Mutations in a minibinder against a PRC-barrel domain-containing protein

The target was a PRC-barrel domain-containing protein from Candidatus Thermoplasmatota.

Target sequence: MTYLSELRKKEVISADGHIIGTVQSAIITEERRIIGLTIKIKKKMIKTFEKKKPLFSSLFLDVKIEDIKAVQDKVILLYPLKELGLYLLPHNKKISAERLLGLEVLGREGKVVGTVEDMEIDTLIWTVPSLLIKIKKDTLETVKKDKCVLCGSQLHISMHHVVDIGDYVMLEMTVENIGQILKNISMR

Starting binder sequence: GKSVPEKVVEALKKGDVKKAIKLVAKYGVDLEELKEKFLGAGLTKEELEKMKDSIYDAWDEMDEQEEYFASEIVDVINEAAFEAAN

Here is the predicted structure of the unmutated complex.
């Protein structure tokens, strides 16, 4: 498990140890699966990859999860530098997981809960098990009516509770249900 | 006077990458119109490559918003170069 924000800090390394860039973002489908990563390409590598993909910018390139060997302190790719041009893809701007960050989150009744602050990514099976929600001040005041002074303004919501993602993230639970969850967490 | 897309092309011809990115960020340049201005400028292959090289030279000094706009500008240059060759 890692947060998208932590994943974005990682260097990307070829199988033979060359640094090619850093993780810029993850590529997410409508089915909420991660299918790849977007790499911000290191300055000195831009022209190397540009020769293989002259129609598209090589400032950001995509890599499929099938071509990733491991995610640890670094992201290690399956192939040596000389072969990467065959496996790196033009960047697809439309399916970046970054689109989900900052989206407003609505409860089942249509009330605003907060915004998506981050997401957890399972880098072994490439799923998104949960979202990290920053709860809005107004909503926090409503759900803290029982004087929960130790409750944080952040909430991990399992993706199983997300009904739909469009211009908003729609939850199956109400603001009141969320208040109970926050109260139960703080009692632990 | 010159349109914002024309100013972007002129800035890049001078190697002023920072100005070009600022113009795109401040005024929200239409990328199709920008492509048309690159095509209309009659730039050689060598001139287009020089513009991209200037962007690449500045790449490590850009913040995230600048990186986004730089990538879009390079995409437009590549599209214009492709259309001019076909």

All structures were computed, and every effect on binding is a prediction drawn from them rather than a measurement.

The first mutant, A70Y, was made on the starting binder, which served as the template until a mutant outperformed it. Ala70, in binder helix 5, only grazed target Leu59. With tyrosine there, predicted affinity fell. The ring reached Leu59 no better, and although binder Tyr68 gained a hydrogen bond to target Gln24, the contacts did not explain the decline.

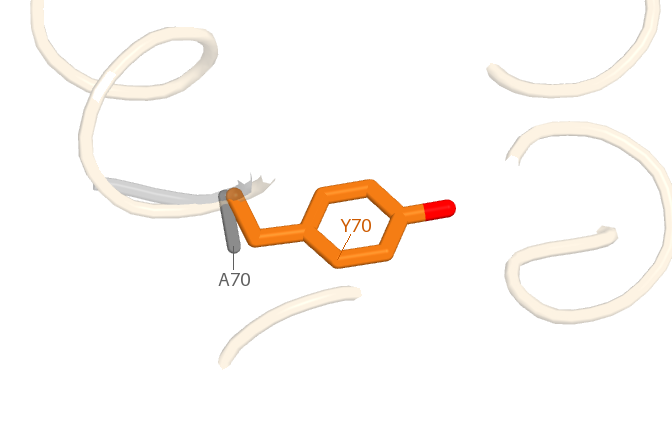
Close-up of A70Y, with the old side chain gray and the new one orange; target residues, blue in these close-ups, are too distant to appear here. Only one of the repeated predictions is pictured each time, with dashes for its possible hydrogen bonds; a bond that most other predictions lack is treated as absent in the text.

E67M replaced a helix 5 glutamate that lay against target Lys40 and formed a salt bridge with it. With methionine installed, the binder was predicted to be about equivalent, and the template was kept. Met67 touched Lys40 and also target Phe60, so added nonpolar contact may have offset the lost charge pair.

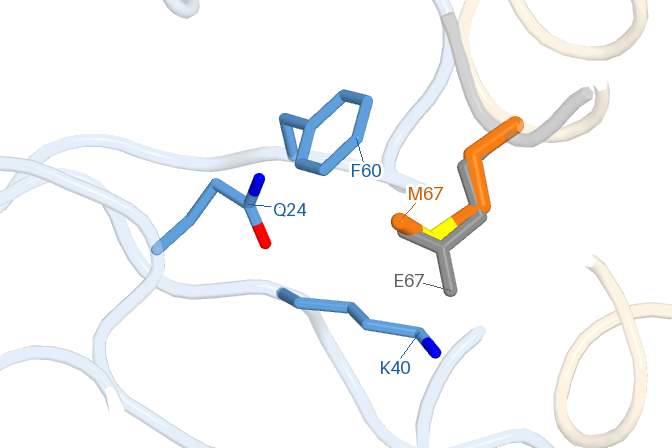
E67M with target Gln24, Lys40 and Phe60.

E67S exchanged the same glutamate, the partner of target Lys40, for serine. In the modeled complex, this mutant bound more favorably and became the template. Ser67 hydrogen-bonded to Lys40 and contacted both it and target Phe60. Binder Trp59 and Asp60 gained hydrogen bonds involving the backbone at target Lys40 and Lys43, respectively, and Asp57 paired with Lys43, while binder Lys52 and Tyr56 lost their bonds to target Glu50. A small polar side chain probably let the binder settle closer to the strand carrying Lys40.

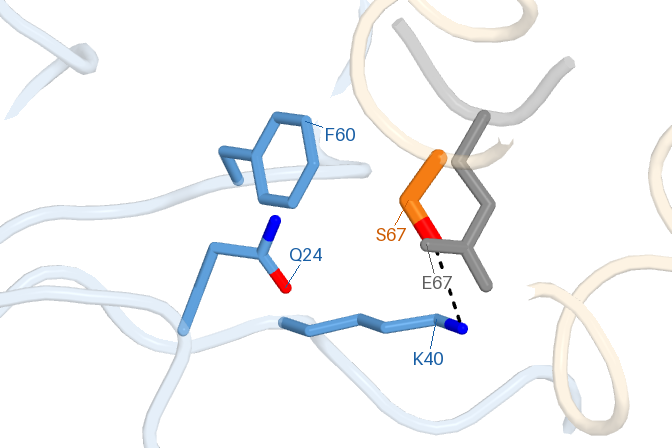
E67S with target Gln24, Lys40 and Phe60.

S67Q lengthened the serine that bonded to target Lys40 and touched Phe60. With glutamine, the complex was expected to be far less stable. Gln67 made only marginal contact with either residue, and the bonds gained by binder Asp57, Trp59 and Asp60 disappeared as those to target Glu50 returned. This reversal suggested that a longer side chain prevented the closer fit.

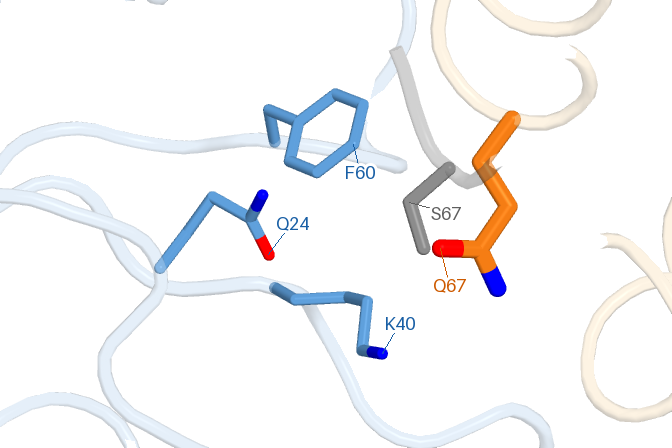
S67Q with target Gln24, Lys40 and Phe60.

E72I removed a helix 5 glutamate that formed a salt bridge with target Lys93. The mutation was predicted to be a wash and was not kept. Ile72 scarcely reached Lys93, while binder Glu64 traded its contacts with target Gln24 for a salt bridge with Arg8. The Lys93 pairing was either of modest value or compensated elsewhere.

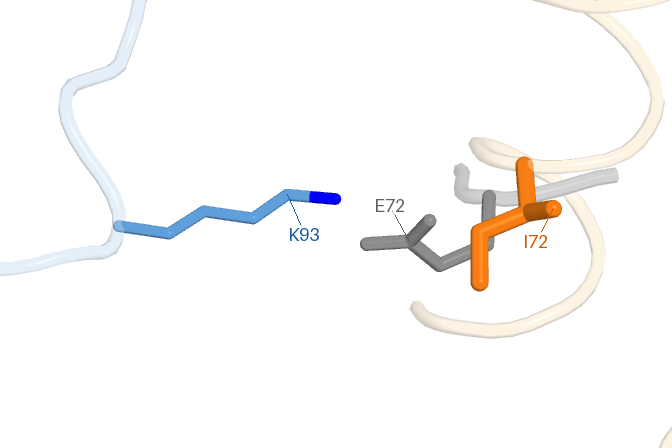
E72I with target Lys93.

E49V altered a glutamate in binder helix 4 that had no persistent contact with the target. Computed affinity fell when the binder carried valine. Val49 was equally unengaged, and binder Trp59 gained contact with target Lys43, so the interface offered no explanation. Valine's low helix propensity may have contributed.

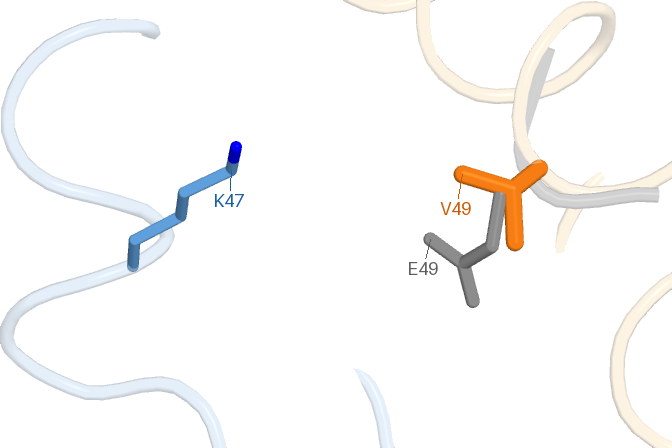
E49V with target Lys47.

S67V put a branched nonpolar residue in place of the serine bonded to target Lys40. The result was predicted to be an inferior binder. Val67 still touched Lys40 and target Phe60 but could not form the hydrogen bond, and binder Met62 and Glu64 lost backbone bonds to target Lys40 and Gln24. Nonpolar contact alone apparently did not replace the small hydroxyl group.

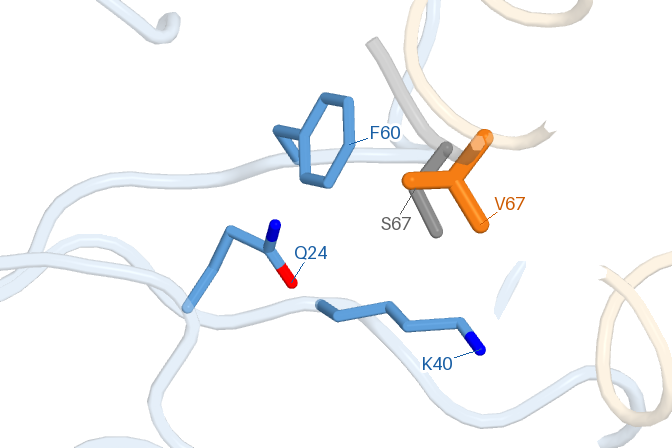
S67V with target Gln24, Lys40 and Phe60.

E49N and Y68E were introduced together. Binder Glu49 had no lasting target contact, whereas Tyr68, in helix 5, rested against target Gln24, Phe60 and Glu98 and hydrogen-bonded to Glu98. The double mutant bound less favorably in the model. Asn49 remained unengaged, and Glu68 kept only the Phe60 contact while bringing a negative charge close to Glu98. Repulsion and loss of the ring were plausible causes, but position 49 could also have contributed, since E49V alone had been unfavorable.

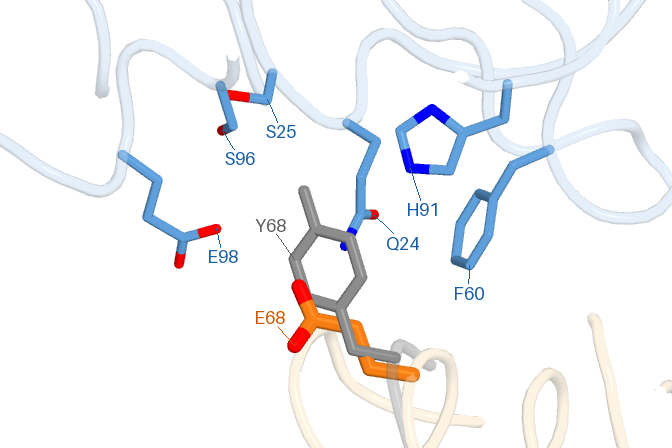
Y68E with nearby target residues, including Gln24, Phe60 and Glu98.

E64P changed a glutamate near the start of binder helix 5 that contacted target Arg8 and Gln24 and made a backbone hydrogen bond to Gln24. With proline, the complex was predicted to be more stable, and this mutant became the template. Pro64 kept the Arg8 contact and the backbone bond. Binder Asp60 gained contact with target Lys42, while Tyr68 lost its hydrogen bond to Glu98. Proline often suits the first turn of a helix, and it may have stiffened this segment in a shape that fitted the target.

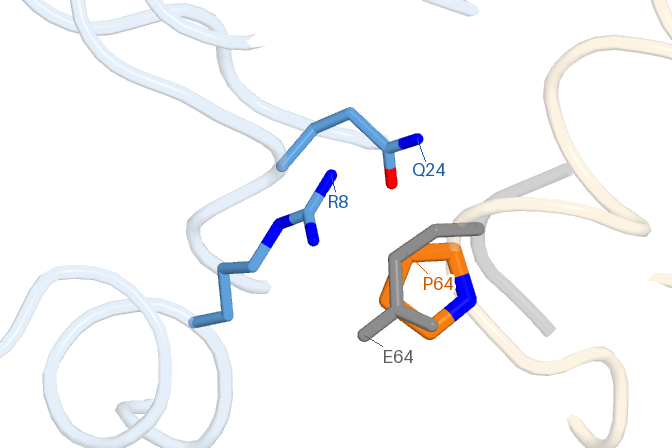
E64P with target Arg8 and Gln24.

S67D placed a short acidic side chain where serine bonded to target Lys40 and touched Phe60. The models indicated a setback. Asp67 formed a salt bridge with Lys40, hydrogen-bonded to target Gln24 and still met Phe60, but binder Pro64 lost its backbone bond to Gln24 and Asp60 lost contact with Lys42. The new charge pair apparently did not repay the disturbance to its neighbors or the cost of stripping water from a carboxylate.

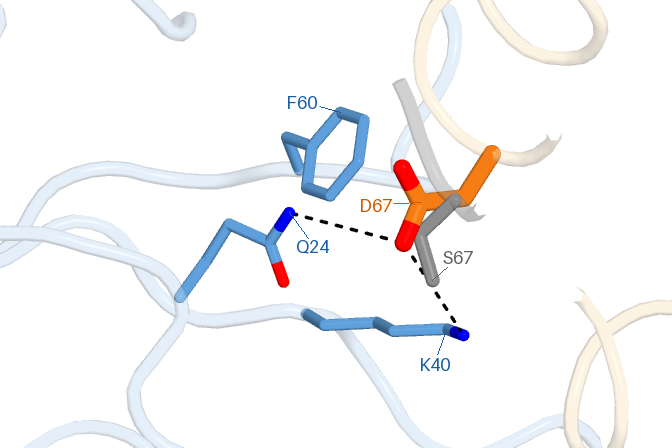
S67D with target Gln24, Lys40 and Phe60.

The next mutant combined Y56I and E72D. In the template, Tyr56 of helix 4 lay against target Leu59, and Glu72 no longer held a consistent target contact. Predicted affinity rose, and both mutations were carried forward. Ile56 rested against target Lys43 and Asp72 formed a salt bridge with target Lys93, although binder Asp57 lost its salt bridge to Lys43. Isoleucine may have suited the hydrocarbon stem of Lys43, and the shorter acid may have held Lys93 more steadily, but their contributions could not be separated.

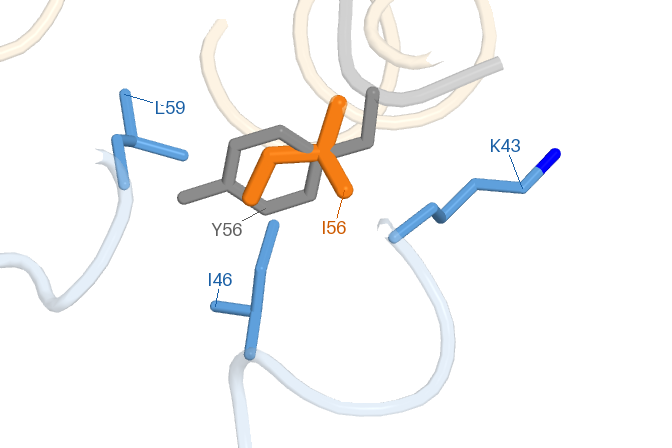
Y56I with target Lys43, Ile46 and Leu59.

F82Y added a hydroxyl to a ring near the end of binder helix 5 that touched target Leu55. With tyrosine installed, the binder was predicted to perform about as well, and the template was unchanged. Tyr82 made no sustained target contact, suggesting that the interaction with Leu55 contributed little.

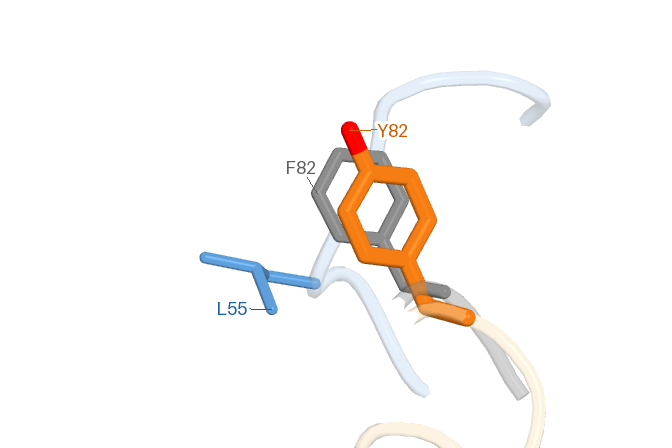
F82Y with target Leu55.

W59N was paired with D72F. Binder Trp59, in helix 4, contacted target Lys40, Lys43, Leu59 and Phe60, donated a hydrogen bond to the backbone of Ile41 and made a backbone bond with Lys40; binder Asp72 paired with target Lys93. In the modeled complex, this mutant bound far less favorably. Asn59 retained its interactions with Lys40 and Leu59 but lost the rest, and Phe72 lay against Lys93 without a charge pair. Binder Ile56 also lost Lys43, and Tyr68 lost Gln24 and Phe60. Removing the large indole ring was the likelier cause, although the mutant did not isolate it.

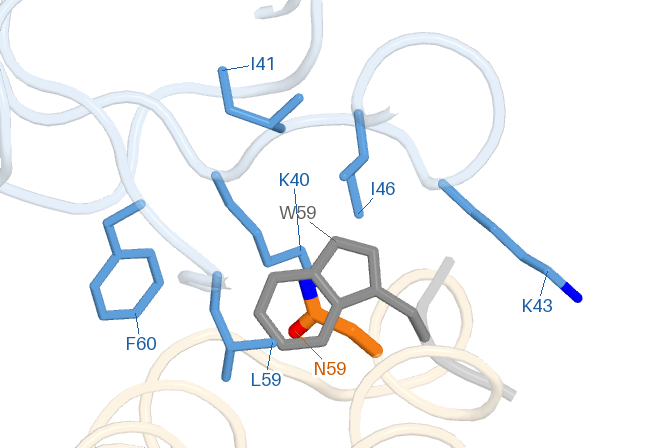
W59N with target Lys40, Ile41, Lys43, Ile46, Leu59 and Phe60.

D60W replaced a helix 4 aspartate that touched target Lys42 and Lys43 and hydrogen-bonded to the Lys43 backbone. The complex was expected to be less stable with tryptophan. Trp60 spread over target Gly21, Thr22, Lys40 and Lys42 but gave up Lys43, even as binder Asp57 regained its salt bridge there. Broader contact seemed to be worth less than a small acid bonded to the backbone of this lysine-rich stretch.

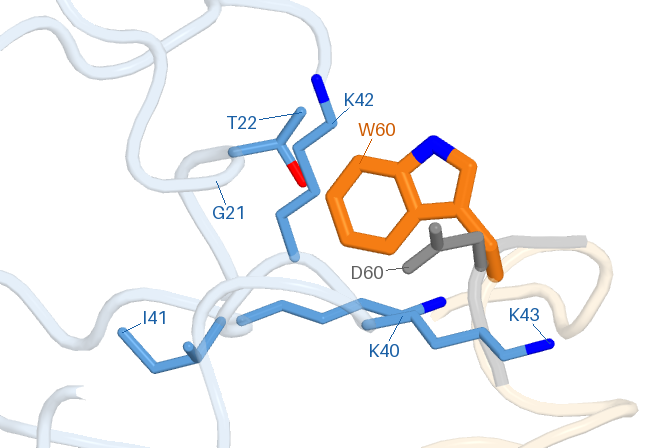
D60W with target Gly21, Thr22 and Lys40 through Lys43.

W59F reduced the binder tryptophan that sat among target Lys40, Lys43, Leu59 and Phe60 and bonded to the Ile41 backbone. This single mutation was a predicted setback. Phe59 preserved the interactions with Lys40, Leu59 and Phe60 but lost the Lys43 contact and the Ile41 bond. An aromatic ring evidently did only part of the job, probably because phenylalanine lacks both the reach and the NH group of the indole.

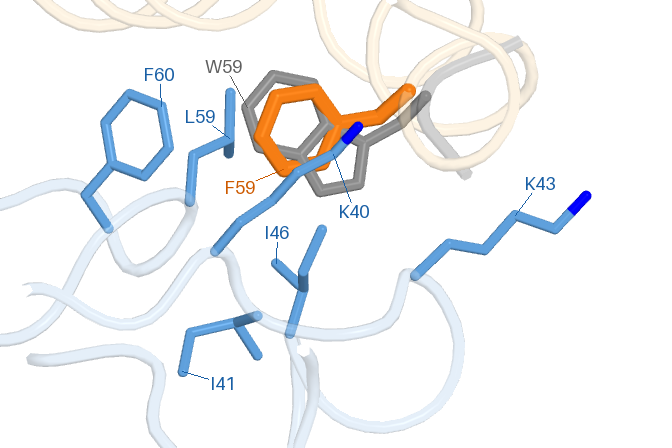
W59F with target Lys40, Ile41, Lys43, Ile46, Leu59 and Phe60.

W59L and D72S together replaced that tryptophan, with its Ile41 bond and surrounding contacts, and the aspartate paired with target Lys93. Computed affinity fell sharply. The new leucine kept target Lys40 and Leu59 but lost Lys43, Phe60 and the Ile41 bond, while Ser72 hardly met Lys93. Salt bridges from binder Lys52 and Asp53 to target Glu50 and Lys47 returned without rescuing the mutant. The result was consistent with a need for the indole, though D72S may have added to the loss.

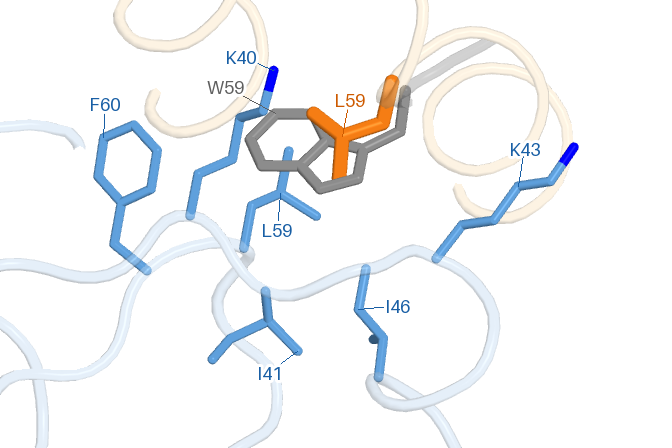
W59L with target Lys40, Ile41, Lys43, Ile46, Leu59 and Phe60.

D60N was combined with S67D, changing the aspartate that engaged target Lys42 and Lys43 and the serine bonded to Lys40. The mutant was predicted to be a far inferior binder. Asn60 touched only Lys43 and lost the bond to its backbone. Asp67 formed a salt bridge with Lys40 and contacted Phe60, but binder Trp59 and Pro64 lost their backbone bonds to target Lys40 and Gln24. S67D alone had caused a smaller decline on an earlier template, so neutralizing Asp60 probably added to the damage.

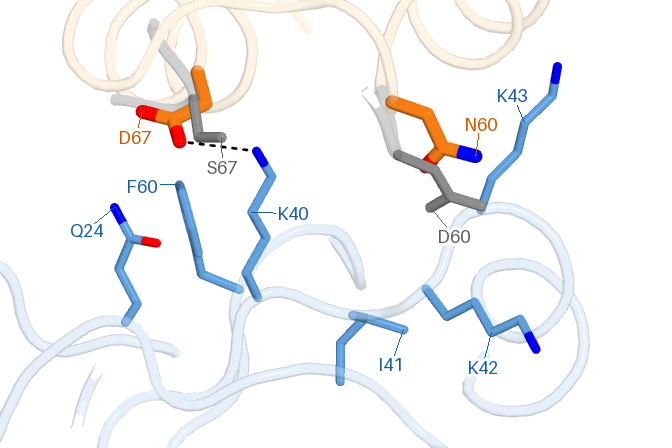
S67D and D60N with target Gln24, Lys40 through Lys43, and Phe60.

S67E and Y68F restored the original glutamate in place of the serine bonded to target Lys40 and removed the hydroxyl from the tyrosine resting on target Gln24, Phe60 and Glu98. The modeled mutant bound far less favorably. Glu67 paired with Lys40 but no longer touched Phe60, and Phe68 lost Glu98. The binder also moved on the target, and its Trp59, Asp60 and Met62 lost hydrogen bonds involving the backbone at Lys40 and Lys43. This fitted the earlier preference for serine at position 67, although Y68F may have shared responsibility.

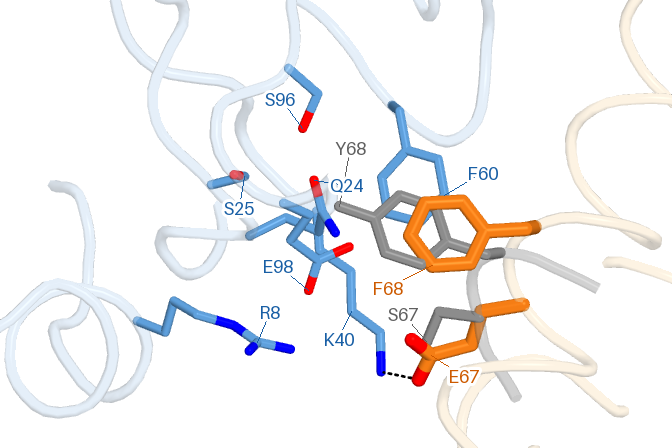
Y68F and S67E with nearby target residues, including Gln24, Lys40, Phe60 and Glu98.

The best design overall carried Y56I, E64P, S67 in place of Glu67, and E72D. It was predicted to bind far better than the starting binder, and its interface was modeled with confidence.

Final binder sequence: GKSVPEKVVEALKKGDVKKAIKLVAKYGVDLEELKEKFLGAGLTKEELEKMKDSIIDAWDEMDPQESYFASDIVDVINEAAFEAAN

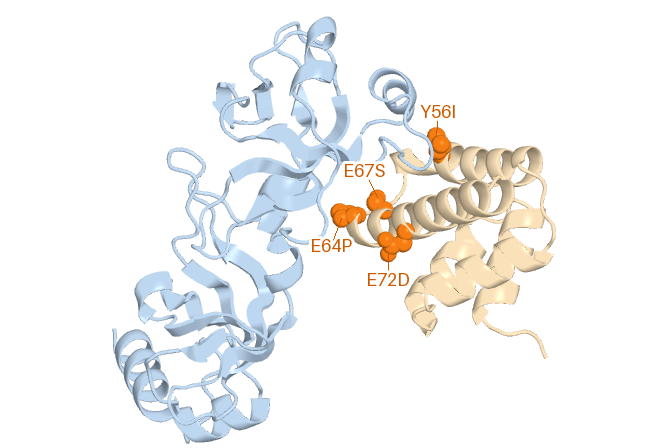
The whole final complex, with the target in pale blue, the binder in pale orange and side chains that differ from the start as orange spheres.

Overall, the predictions favored a binder fitted closely against target Lys40 through Lys43 and the neighboring Leu59 and Phe60, with hydrogen bonds involving the backbone holding it in place. Binder position 59 called for tryptophan, which combined broad contact with a bond to target Ile41. Position 60 favored aspartate beside target Lys42 and Lys43, and position 67 favored the small hydroxyl of serine beside Lys40 and Phe60. Proline suited position 64, next to target Gln24. Tyrosine was worth retaining at position 68, against target Gln24, Phe60 and Glu98, although it was changed only alongside other mutations. Ile56 against target Lys43 and Asp72 against Lys93 were favored as a pair, while position 82 tolerated either phenylalanine or tyrosine.

The predictions argued against smaller residues at binder position 59, a bulky ring at 60 or 70, anything larger than serine at 67, and probably an acid at 68 near target Glu98. Glu49 was best left alone, despite its lack of lasting contact. Although the target surface was rich in lysine, extra salt bridges were no reliable route to higher predicted affinity, particularly when they came at the expense of backbone hydrogen bonds.